# A minibinder against a NifU N-terminal domain protein

The target is the NIF system FeS cluster assembly NifU N-terminal domain-containing protein from unclassified Chloroflexota.

Target sequence: MRRRALTGRDTTPGFLRGGGLTRGFGSDANPRDGDRVKIEVDLEGGVVMAARVTGSGCEVSTKASSALTRLARGRSRGEALSISVADVTGQIGPIDEDHERCVLTAIGALRAAIVDAHVRAIA

Starting binder sequence: SEELRKELLEYFEIIQDPKYTKDPEGIKEKLKAIERVFELIKNHPLIKGNKEFQKEMLKAEIGRMRNLAENPEFGKEIKEMREKFKKELEQ

Predicted starting complex, target first:
Amino acid sequence: MRRRALTGRDTTPGFLRGGGLTRGFGSDANPRDGDRVKIEVDLEGGVVMAARVTGSGCEVSTKASSALTRLARGRSRGEALSISVADVTGQIGPIDEDHERCVLTAIGALRAAIVDAHVRAIA
Amino acid sequence: SEELRKELLEYFEIIQDPKYTKDPEGIKEKLKAIERVFELIKNHPLIKGNKEFQKEMLKAEIGRMRNLAENPEFGKEIKEMREKFKKELEQ
């Protein structure tokens, strides 16, 4: 069973180029406690076609990671790389200062995954 | 090009590995790996030839350094590096 994108971005021209998706894997770690977030993305034609959380630590990092994968789908590589803490808190609600690192760790994992997918595409 | 991908992945593994957070030698390895990634992004022909991708990679790696920069064990060095790279990106 497929899921529809909420924005309808599935119709972008990049979907029709042919060739396969390039999958990227990324992780990052909270430097204070070592909690890790792992994210996997599929890129095609410079567009994030899919994104999924493959590992997360605390409750906040799990919520942030889930929100990030939803925000990233359908976005260009550059737009996805620019997703901010404020974009995430706009989705999951305000977080306290102590948990900003959890959100930054999730964002770092997404960025690493996007870079990995693109590097694999050019190699 | 296979050499480029392998080299970047090796550096990314070092940067991302949390087990070296409190080990001075591990911190040095992370710092060296960060420098090597930035050198590759700026200078490698396969990346340099695509200006948009080059800028996107620089921006992404600068962004990832923010969380590391707040680590009390090596945050000063990372902050200094990050500011240097931000300045270079603006040029």

Every structure and outcome described here is a computed prediction, and none has been measured.

## The binder's first and fifth helices

The first variant changes L to S at position 8 and A to M at position 60, and computed binding goes down sharply. In the starting design, L8 on the binder's first helix rests against target V119, and A60 on its fifth helix against target L81. Serine gives up a hydrophobic contact and methionine may crowd a tight spot, but the variant cannot be placed reliably, so either could be responsible. The starting sequence remains the working design.

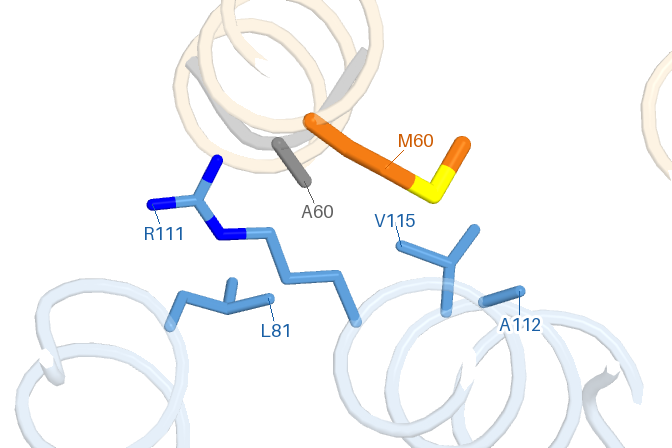
A to M at position 60, with the old side chain gray, the new one orange, and target L81, R111, A112 and V115 blue. Dashes in these pictures mark polar contacts in a single prediction; the discussion ignores those that don't recur across predictions.

Changing Q to K at position 16 and F to L at position 53 gives a predicted gain. On the first helix, K16 keeps a hydrogen bond to target S27 and now lies against D28, whose negative charge may offset the nearby target R36. On the fifth, L53 still touches target H118 and I122, though here it lacks phenylalanine's contact with V119. Neither change can be credited alone, and both enter the working design.

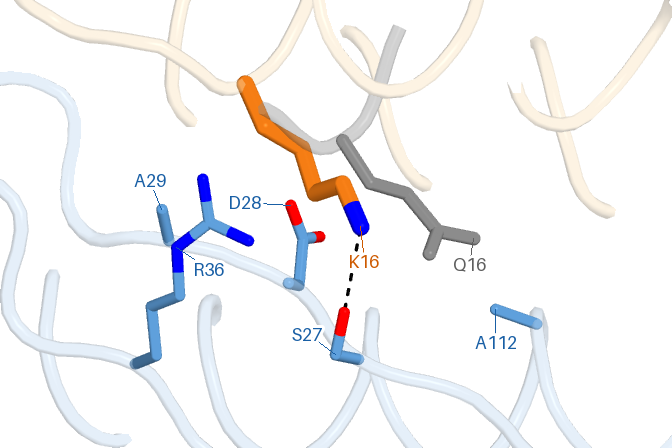
Q to K at position 16, near target S27, D28, A29 and R36.

With L to R at position 4, predicted affinity is much lower. Binder L4, early in the first helix, only grazes target V119, and the variant has no dependable pose. A charge may be unwelcome beside that hydrophobic residue, but so slight a contact hardly explains the size of the loss.

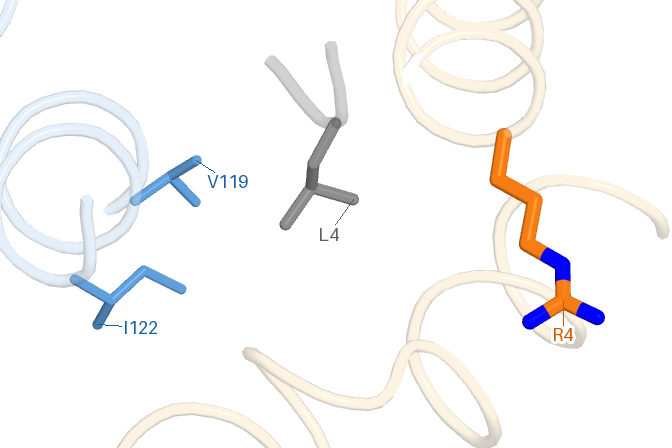
L to R at position 4, overlaid on the earlier pose beside target V119 and I122.

Pairing L to F at position 4 with R to V at position 66 is computed to be strongly unfavorable. Binder R66, on the fifth helix, forms a salt bridge with target E100 and leans on L104. Valine cannot make that bridge and suits helices less well, while phenylalanine adds bulk near target V119. No reliable complex emerges to separate these effects.

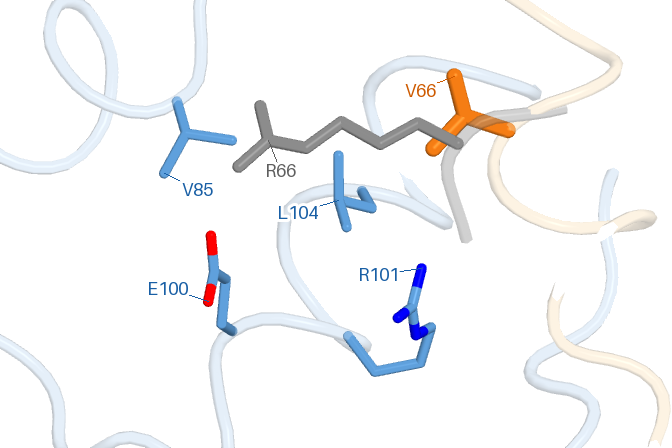
R to V at position 66, near target E100, R101 and L104.

E to Q at position 13 brings a large predicted loss. This first-helix glutamate pairs with R36 on a target strand, and with glutamine the binder's placement becomes uncertain. The two side chains are almost the same size, which suggests that the negative charge is what matters.

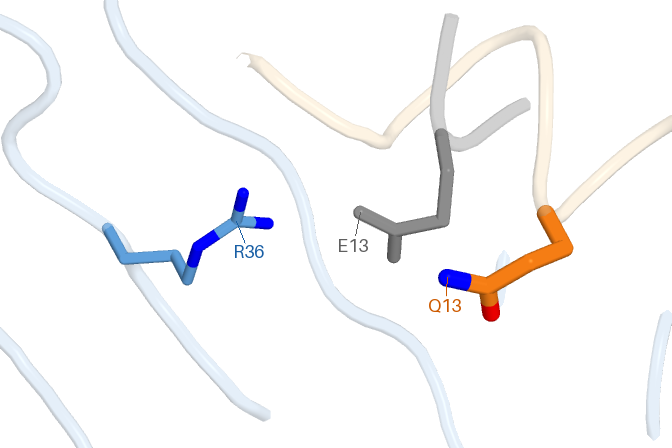
E to Q at position 13, beside target R36.

## Around target P31 and the neighboring helices

N to V at position 67 is predicted to strengthen binding. The asparagine, on the fifth helix, touches target P31, R101 and L104, and hydrogen bonds to T105 and the R101 backbone. Valine keeps only the P31 and L104 contacts. A compact hydrophobic group probably suits those nonpolar neighbors, whereas a buried amide's hydrogen bonds may barely repay the cost of shedding water. V67 joins the working design.

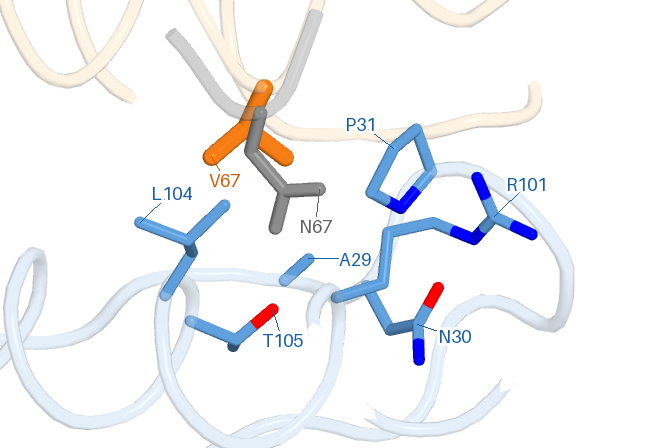
N to V at position 67, among target P31, R101, L104 and T105.

Computed binding falls steeply with R to A at position 5 and K to N at position 59. On the first helix, R5 makes a salt bridge to target D116 and lies along R120, while alanine just brushes V119. On the fifth, K59 rests on target L81 and S82, while asparagine scarcely reaches R111. Both shorter side chains give up contacts, so the cost could lie with either.

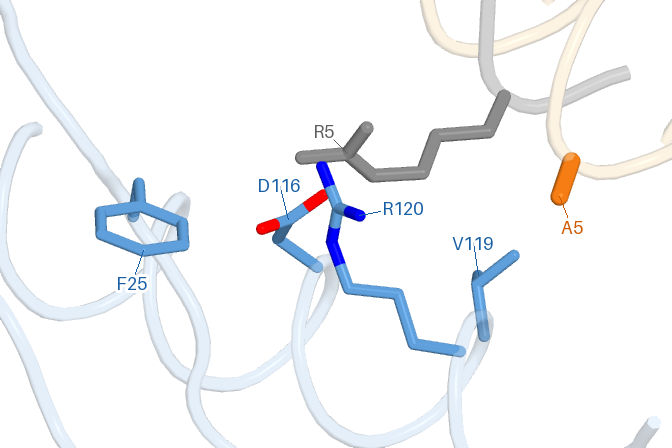
R to A at position 5, near target D116, V119 and R120.

## The target's C-terminal helix

The next variant changes S to W at position 1 and L to Q at position 53, and predicted affinity is far lower. Binder S1, at the chain's tip, hardly meets target A123, whereas L53 now sits against target H118 and V119. Putting a polar amide on that patch is the likelier cause, though the changes come together and yield no trustworthy pose.

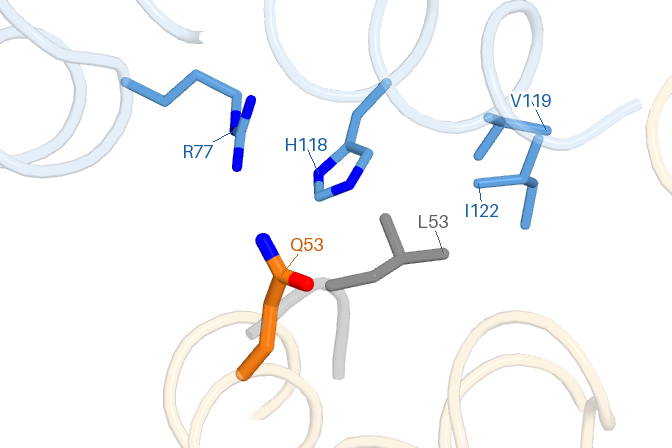
L to Q at position 53, overlaid on the earlier pose near target H118, V119 and I122.

On its own, L to H at position 53 is predicted to weaken binding greatly. Leucine's fit against target H118 and V119 gives way to an uncertain complex. Phenylalanine is accommodated here in the starting design, so histidine's polarity seems a better explanation than its ring.

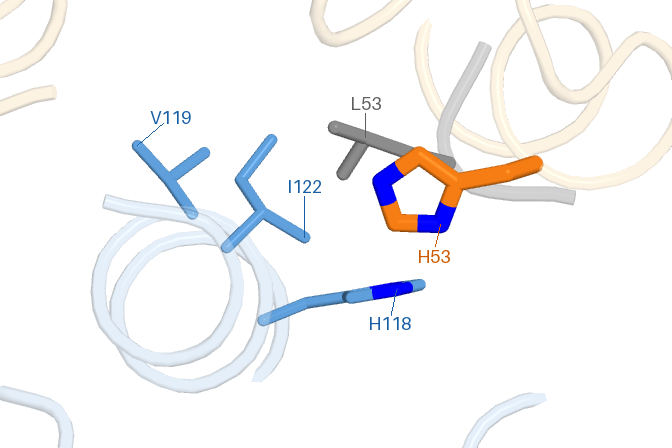
L to H at position 53, superimposed on the earlier pose with target H118, V119 and I122.

A large predicted loss follows N to W at position 50. Binder N50 lies in a loop before the fifth helix, in glancing contact with target H118 and I122. Tryptophan may be too bulky there or may disturb the loop, but without a reliable pose the contacts cannot say.

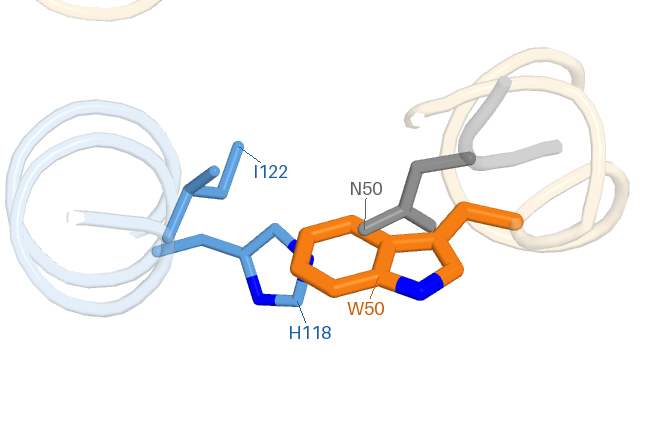
N to W at position 50, near target H118 and I122.

## Beside target L104

Changing V to Y at position 67 lowers predicted affinity. Tyrosine touches the same target residues as valine, P31 and L104, so no lost contact explains the result. With asparagine also faring worse than valine, the site appears to prefer a small, nonpolar side chain, and V67 stays.

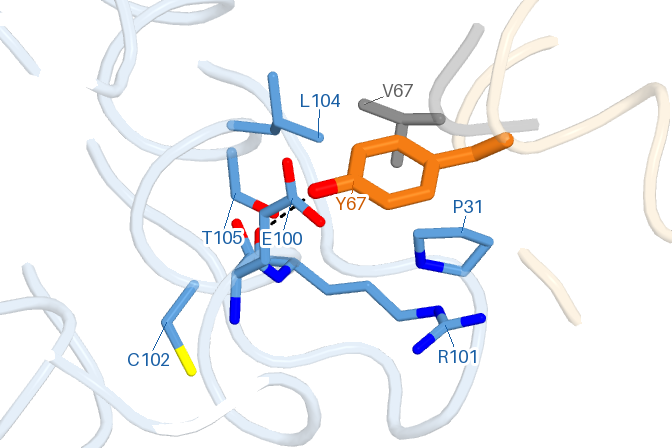
V to Y at position 67, among target P31, R101, L104 and T105.

With R to N at position 66, computed binding goes up. Asparagine gives up the salt bridge to target E100 and the contact with L104, and finds no lasting partner. Elsewhere, binder L8 gains a contact with target V119, binder D17 pairs with target R36, and binder P18 meets target P31. Binder K59 loses its contacts, including a close approach to the like-charged target R111. The benefit may therefore come from a small resettling of the whole interface. N66 is carried into the working design.

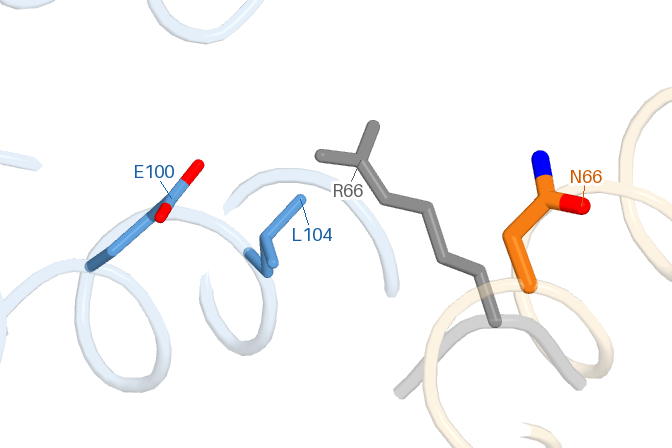
R to N at position 66, beside target E100 and L104.

## The helical face from target R77 to R120

Together, L to N at position 8 and E to K at position 56 are computed to be highly unfavorable. Binder L8 covers target V119, while E56, on the fifth helix, forms a salt bridge with target R77, hydrogen bonds to H118 and touches L81. Neither replacement holds a steady contact, and the binder adopts a different pose. Repulsion between lysine and target R77 is a plausible cause, as is the lost hydrophobic contact.

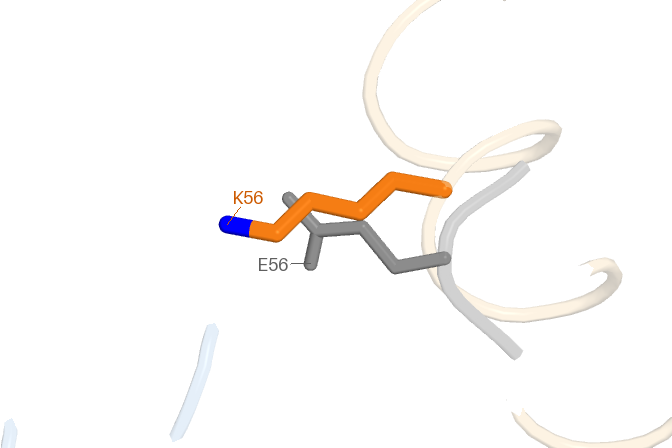
E to K at position 56, with the earlier binder laid onto the variant's pose.

L to H at position 53, now tried with N66 present, again gives a large predicted loss. Leucine here contacts target H118, V119 and I122, and the histidine variant cannot be placed with confidence. The same result in two backgrounds points to a local preference.

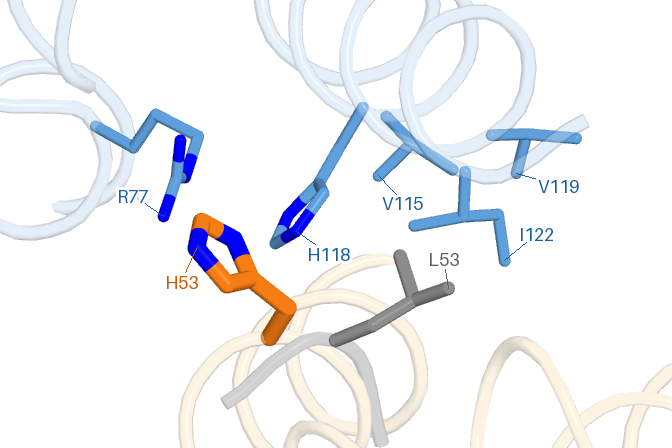
L to H at position 53, overlaid on the earlier pose near target R77, V115, H118, V119 and I122.

For L to S at position 53, predicted affinity is also much lower. No dependable pose results, and serine is probably both too short and too polar to cover target H118, V119 and I122 as leucine does.

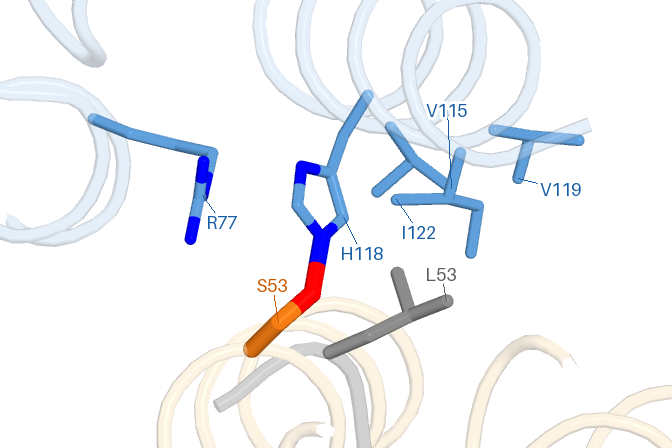
L to S at position 53, facing target H118, V119 and I122.

R to W at position 5 is predicted to weaken binding severely. Tryptophan cannot replace arginine's salt bridge to target D116, and the binder's position becomes uncertain. Bulk may contribute, but losing the bridge would fit both this result and the earlier variant carrying alanine here.

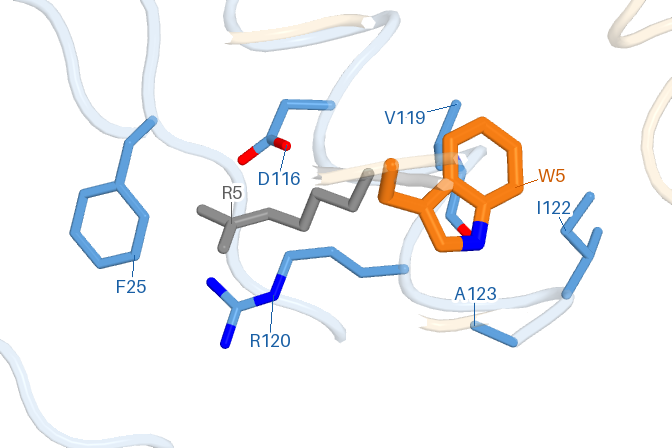
R to W at position 5, overlaid on the earlier pose near target D116, V119 and R120.

## The interface as a whole

The best design carries Q to K at position 16, F to L at position 53, R to N at position 66 and N to V at position 67. Its predicted affinity is far higher than that of the starting design, and its interface is modelled with confidence.

Final binder sequence: SEELRKELLEYFEIIKDPKYTKDPEGIKEKLKAIERVFELIKNHPLIKGNKELQKEMLKAEIGRMNVLAENPEFGKEIKEMREKFKKELEQ

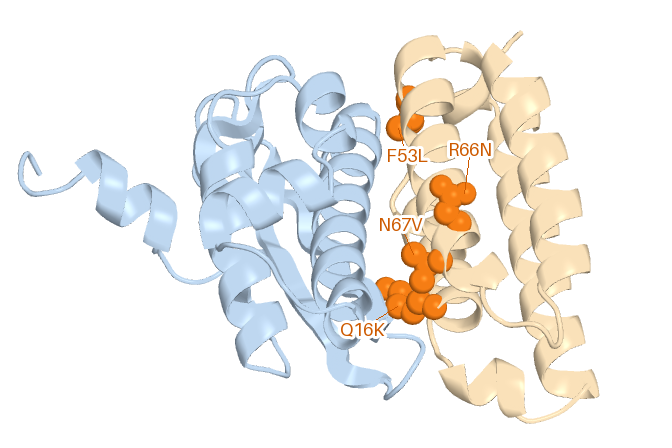
The final complex, with the target pale blue, the binder pale orange, and side chains that differ from the start as orange spheres.

The predictions favor modestly sized hydrophobic side chains on two target patches: leucine at binder position 53 against H118, V119 and I122, and valine at position 67 against P31 and L104. Binder L8 and M57 extend the first patch over target V119 and V115, though neither is tested alone.

Around these, they favor complementary charges, most clearly an acid at position 13 facing target R36 and arginine at position 5 facing target D116. Glutamate at 56 near target R77 and lysine at 16 near target D28 fit the pattern, on the evidence of paired changes only. Not every salt bridge is needed, since position 66 does better with a neutral asparagine.

The changes to avoid, by these predictions, are polar residues at 53, a large ring at 67, tryptophan at 5 and loss of the charge at 13. Even lightly touching positions call for care, as arginine at 4 and tryptophan at 50 each bring a large predicted loss.